# Fitting a nanobody to a Bacteroides fragilis protein

The target is a DUF4373 domain-containing protein from Bacteroides fragilis: MAIPYGGINYFPVGVNFMEENAMEVIEAKYGIKSPAIVLKLLCKIYKEGYFIRWDEEQCLIFANKAGREVQAAEVQGIIEILFIKGILDRDSYLENGILTSANIQKVWVEATKRRKRAVGTPLPDGENGKGKQKTGQCIHTTGN

The starting nanobody is: EVQLVESGGGLVQAGGSLRLSCVASGITIENSRVAWYRQPPGNERDWVATIWLSSSKAADSVKGRFTVSRDNAKNTLYLQMNSLEPEDTATYYCWDSSRDIWGQGTLVTVSS

Modelled complex:
Amino acid sequence: MAIPYGGINYFPVGVNFMEENAMEVIEAKYGIKSPAIVLKLLCKIYKEGYFIRWDEEQCLIFANKAGREVQAAEVQGIIEILFIKGILDRDSYLENGILTSANIQKVWVEATKRRKRAVGTPLPDGENGKGKQKTGQCIHTTGN
Amino acid sequence: EVQLVESGGGLVQAGGSLRLSCVASGITIENSRVAWYRQPPGNERDWVATIWLSSSKAADSVKGRFTVSRDNAKNTLYLQMNSLEPEDTATYYCWDSSRDIWGQGTLVTVSS
């Protein structure tokens, strides 16, 4: 018996993404490596579904895999800007410890619409994904 | 040996204020995702407020009345509770989500 894979193999990036205010601020503060860090983070999220759990340990592992010049503190600072600018959903992280956004969830739903819905990956909050979890098992979409 | 110790609970009249403290030892909470939860009598633990780096949020039920803050030099998390209501009666816990460690709790009783 095979368990359906919950992630997706590709996601759209708007042609103006690097000119968005959030990305300009991030690059001004963290330099030319920072768009690559953002891209690697998005790839990690979409590879695992439409959200990931995130804590200090996950950040250290991510930074170590991202490259020798990538520090965990830089990753955390980039994520903080992504929260402030609304690219990632700050409330989902503060309440449930997950990295996600409404846009990420929308992309995932669209990309998986012709797939039998994954057994191990719950749908985003909406029709079938309602539920609250103190440990982040439920999906709660909170637009900012 | 990692510990979180809450204090500052007690009996207070509706409309009053309390400040809870959570002192951490054996860990540094500066960059951790740390939170307050509460457990009303006979109920499950509910999220109250979280702080992470420069970001914080409180649950809608306490928004505008409760404020979470942190003093990194003292390795201490605070919860300032204003305009208390009887429905705020609960045992309050602090939690370090990075290490999944809870304190022992401090009881807050709000009388009408």

The site is mostly helical. The binder's CDR2 loop lies across target Q76, I79, E80 and F83 and reaches R90, D91, Y93 and L94. CDR1 meets the target around Y93 to G97, while CDR3 forms a salt bridge with target E56. Numbering is sequential along each chain and follows no antibody scheme.

All structures and binding outcomes here are computer predictions, not measurements. Each variant is compared with its parent, the best design up to that point.

## CDR2 and CDR3 beside acidic target residues

Binder L53, in CDR2, rests against target E80. Does the L53F variant bind less or more avidly than the parent?

Prediction: more avidly. F53 keeps the E80 contact and adds target Q76, probably because a flat ring covers more of the helix surface. Elsewhere, binder K57 gains a salt bridge with target E95, and binder R33 settles against target L94 while losing its hydrogen bond to the E95 backbone. L53F is carried forward.

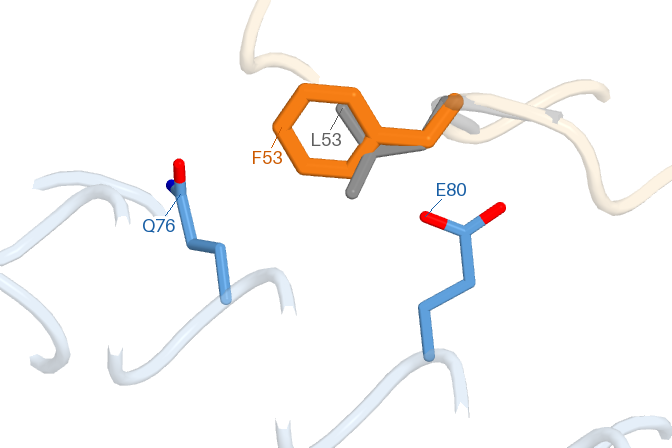
L53F beside target Q76 and E80, with the old side chain in gray, the new one in orange and target residues in blue. The close-ups each come from a single predicted structure, whose polar contacts are dashed; a bond that most other predictions lack is treated as absent in the text.

Binder S98, in CDR3, only grazes target D55 and E56. What's the binding outcome of S98D?

Prediction: an improvement. D98 sits against target D55 and hydrogen-bonds to the backbone of E56. This brings like charges close together, but the backbone bond appears to outweigh the repulsion. S98D joins the parent.

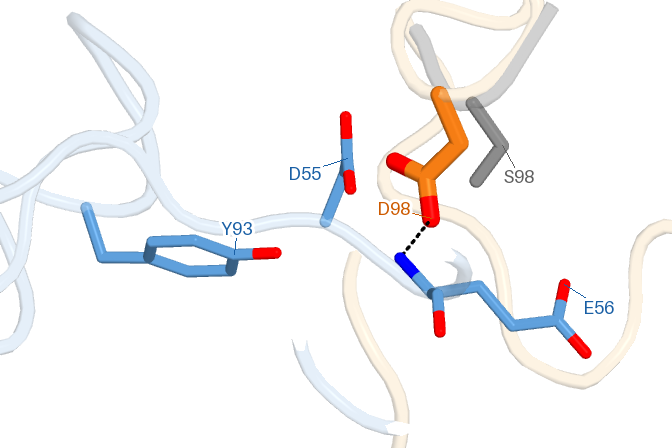
S98D near target D55, E56 and Y93, with the old binder laid onto the new pose.

## The helical face

Binder W52, in CDR2, lies against target Q76, I79, E80, F83 and Y93. Is the W52H variant a stronger binder than the parent?

Prediction: no, far weaker. No reliable bound arrangement emerges. Histidine is smaller and more polar than tryptophan, and likely cannot cover this partly hydrophobic patch.

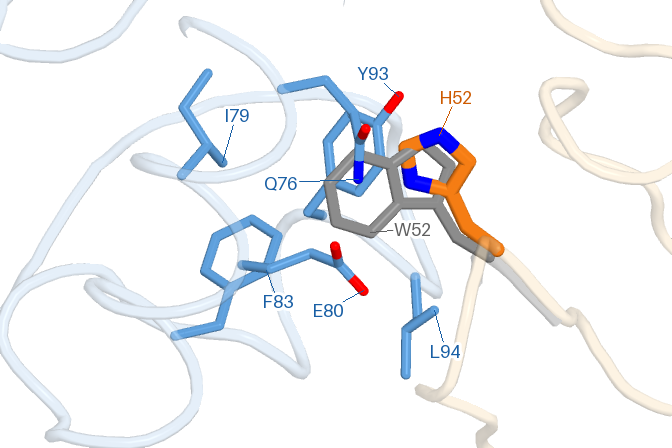
W52H laid onto the parent's pose, among target Q76, I79, E80, F83, Y93 and L94.

Further along CDR2, binder S55 touches target R90 and L94. Does S55G make binding less or more avid?

Prediction: much less avid. The nanobody cannot be placed with confidence. Glycine removes the side chain and frees the backbone, either of which could unsettle the loop.

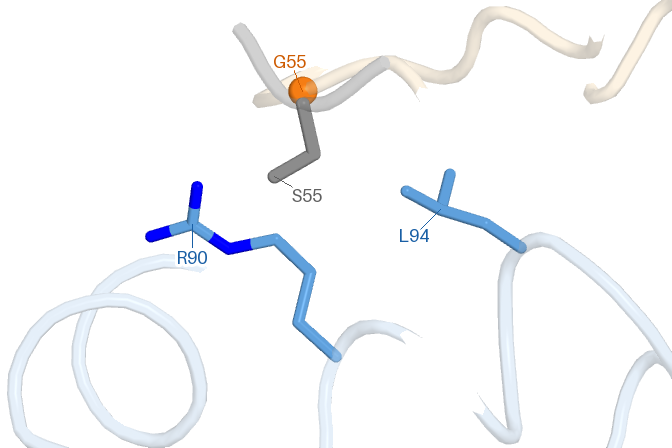
S55G laid onto the parent's pose, beside target R90 and L94.

Binder R33, in CDR1, lies along target Y93, L94 and G97 and hydrogen-bonds to the L94 backbone. What does R33L do to binding?

Prediction: a large reduction. The modelled complex is too uncertain to read. Leucine has neither arginine's reach nor its side-chain hydrogen-bond donors, which plausibly accounts for the loss.

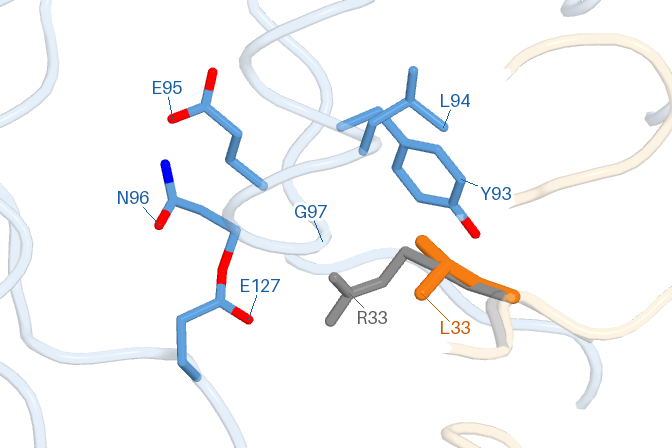
R33L laid onto the parent's pose, with target Y93 through G97 and E127.

Binder K57, in CDR2, touches target L94 and forms salt bridges with D91 and E95. Is the K57N variant a stronger binder?

Prediction: no, far weaker. No dependable pose is found. Short, neutral asparagine presumably cannot replace a long, positive side chain between these acidic residues.

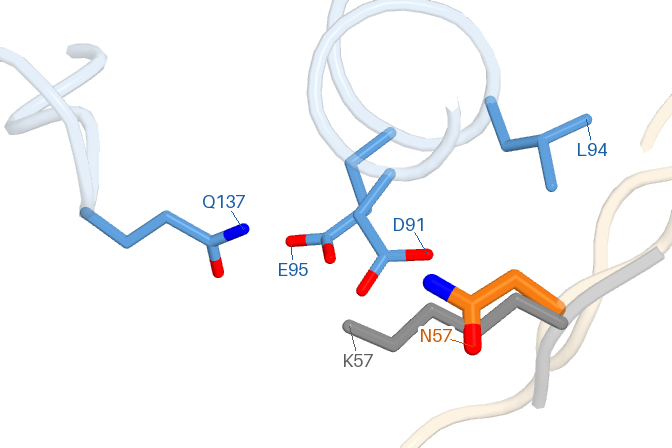
K57N laid onto the parent's pose, near target D91, L94, E95 and Q137.

## CDR1 at target E56

Binder N31 rests against target E56 and hydrogen-bonds to it. Does the N31F variant bind less or more avidly than the parent?

Prediction: much less avidly. Its position on the target is uncertain. A phenyl ring cannot make that hydrogen bond, and is probably a poor neighbor for a carboxylate.

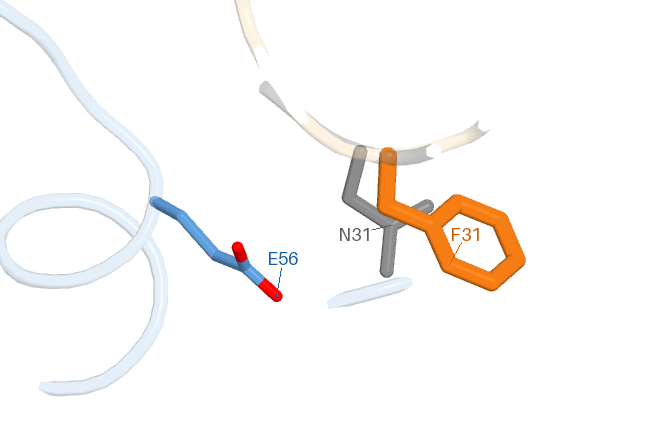
N31F laid onto the parent's pose, next to target E56.

## CDR2 against the helices

The parent still has S55 against target R90 and L94. What's the binding outcome of S55Y?

Prediction: a large reduction. Y55 touches the same residues, but the nanobody shifts. Binder N31 loses target E56, and binder W52 loses target I79. New contacts from binder R33 to the target's E95 backbone and from binder D98 to E56 do not compensate. The long, rigid side chain seems to fit only by displacing other parts of the interface.

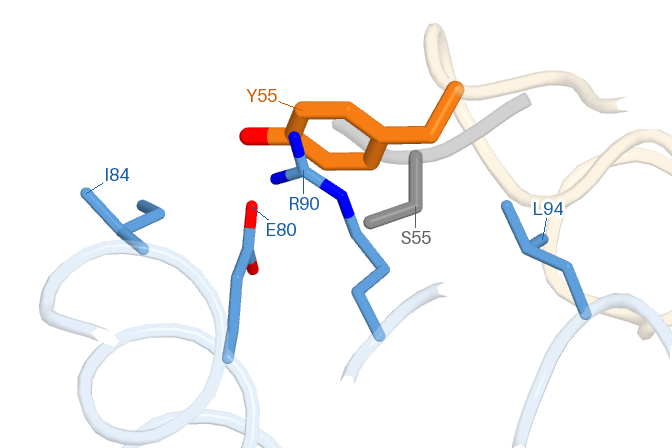
S55Y among target E80, I84, R90 and L94.

In the current parent, binder F53 leans on target Q76. Does F53W make a stronger binder?

Prediction: no, weaker. W53 spreads over target Q76, G77 and E80, yet the pose moves and binder N31 loses its hydrogen bond to target E56. The larger ring may gain local contact at the expense of the overall fit.

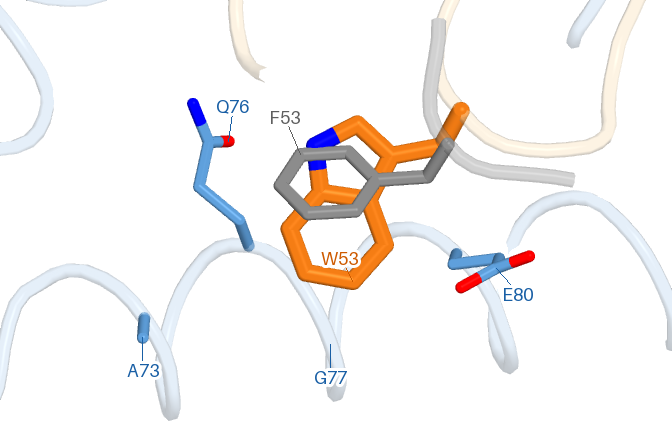
F53W beside target A73, Q76, G77 and E80.

Binder W52 spans target Q76, I79, E80, F83 and Y93. Does the W52Y variant bind less or more avidly?

Prediction: much less avidly. The nanobody adopts a different pose, in which Y52 touches only target Y93. Together with the histidine result, this suggests that being aromatic is not enough, and that the patch suits tryptophan's size and shape.

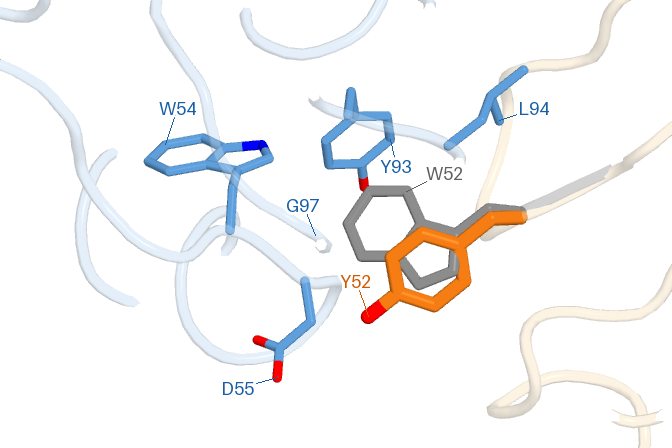
W52Y near target W54, D55, Y93, L94 and G97, with the old binder laid onto the new pose.

Binder S55 remains beside target R90 and L94. How does S55L affect binding?

Prediction: an improvement. L55 keeps those contacts and reaches target F83. Hydrogen bonds also appear between binder W52 and target Y93, and between the binder's S56 backbone and target R90. Leucine likely fills a hydrophobic space that serine and glycine leave open, without tyrosine's awkward bulk. S55L is carried forward.

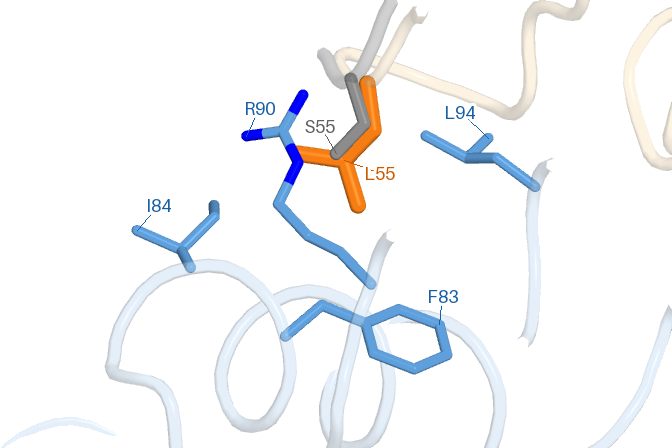
S55L among target F83, I84, R90 and L94.

## The CDR3 and CDR1 contacts

Binder D100, in CDR3, has no consistent contact with the target. Is the D100Y variant a stronger binder than the parent?

Prediction: no, about equivalent. The pose shifts and Y100 just brushes target D55, apparently too lightly to matter. The parent keeps D100.

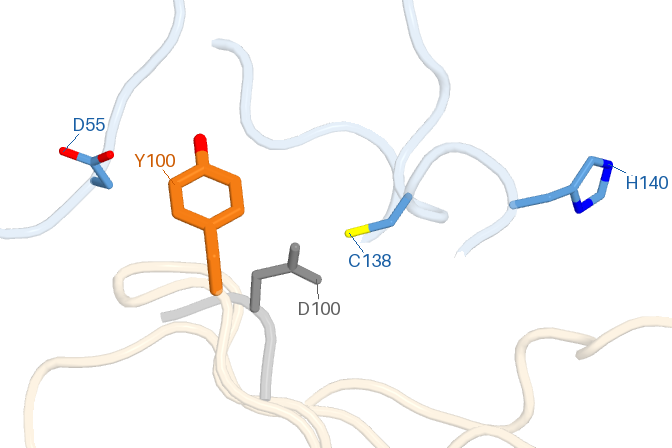
D100Y with target D55, C138 and H140.

Binder D98 touches target D55 and hydrogen-bonds to the E56 backbone, close to that residue's negative charge. Does the D98S variant bind less or more avidly?

Prediction: less avidly. Serine only skims target D55 and E56. The hydrogen bonds from binder W52 to target Y93 and from binder S56 to target R90 also disappear. This supports the idea that aspartate's backbone bond helps seat the nanobody, and D98 stays.

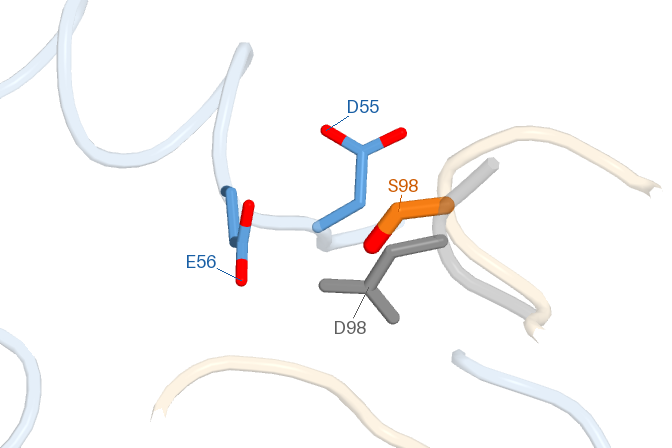
D98S beside target D55 and E56.

Binder R33 now has a salt bridge with target E127, alongside its contacts with Y93, L94 and G97 and its bond to the L94 backbone. What's the binding outcome of R33L in this parent?

Prediction: a large reduction. Again no trustworthy pose emerges. The gain from binder L55 apparently cannot cover for losing arginine's reach, charge and hydrogen bonding.

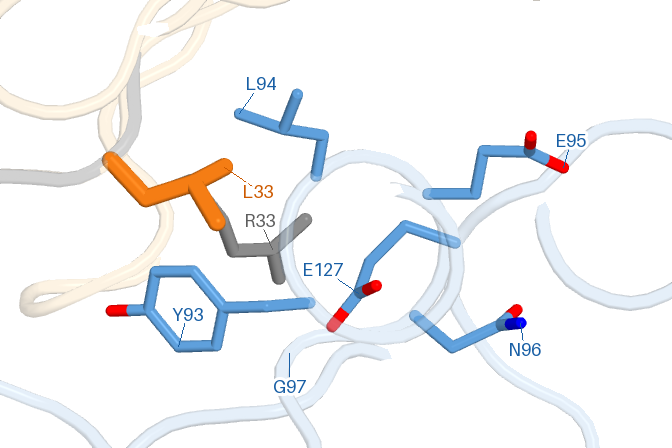
R33L laid onto the current parent's pose, with target Y93 through G97 and E127.

Binder N31 still touches and hydrogen-bonds to target E56. Is the N31R variant a stronger binder?

Prediction: no, about equivalent. R31 lies against E56 and forms a salt bridge with it as the pose shifts. One polar interaction seems to substitute for another, an exchange that phenylalanine cannot offer. The parent keeps N31.

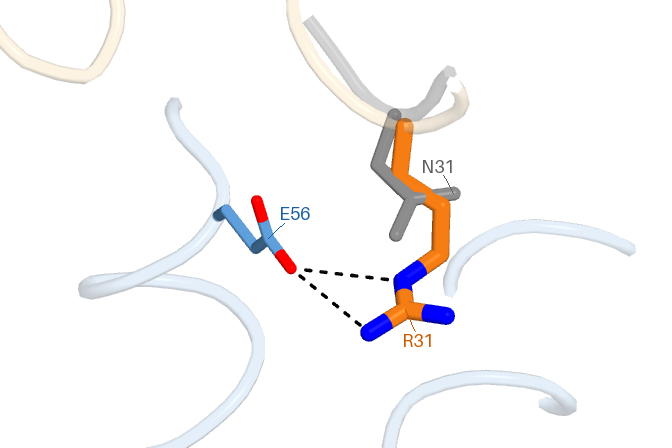
N31R next to target E56.

## The whole interface

The best design is L53F+S55L+S98D, predicted to bind far better than the starting nanobody through a confidently modelled interface.

Its sequence is: EVQLVESGGGLVQAGGSLRLSCVASGITIENSRVAWYRQPPGNERDWVATIWFSLSKAADSVKGRFTVSRDNAKNTLYLQMNSLEPEDTATYYCWDSDRDIWGQGTLVTVSS

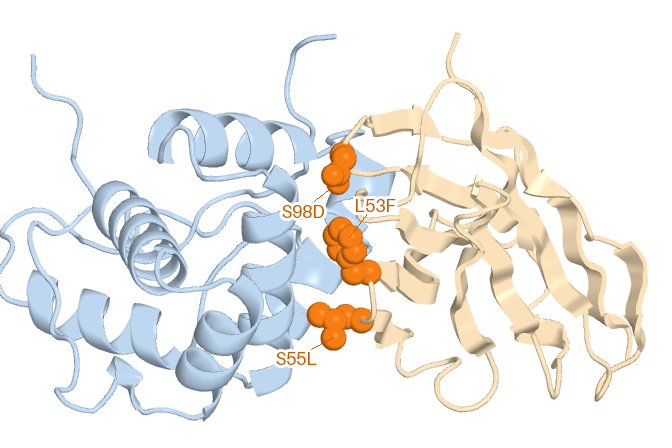
The final complex, with the target in pale blue, the binder in pale orange and the side chains of L53F+S55L+S98D as orange spheres.

The predictions favor an interface carried by binder W52, R33 and K57. Position 52 calls for tryptophan's broad ring over target I79, F83 and Y93. Positions 33 and 57 suit long, positive side chains: arginine for the target's L94 backbone and E127, and lysine for its D91 and E95.

Around that core, the favored binder residues are phenylalanine at 53 against target Q76 and E80, and leucine at 55 against target F83, R90 and L94. Target E56 is best met by aspartate at binder position 98, which bonds to its backbone, and a hydrogen-bond donor such as asparagine or arginine at 31.

The predictions argue against shrinking binder W52, making R33 or K57 short and neutral, and placing glycine at 55 or phenylalanine at 31. They also warn against excess bulk, since tryptophan at 53 and tyrosine at 55 both touch the target but shift the nanobody and cost it contacts elsewhere.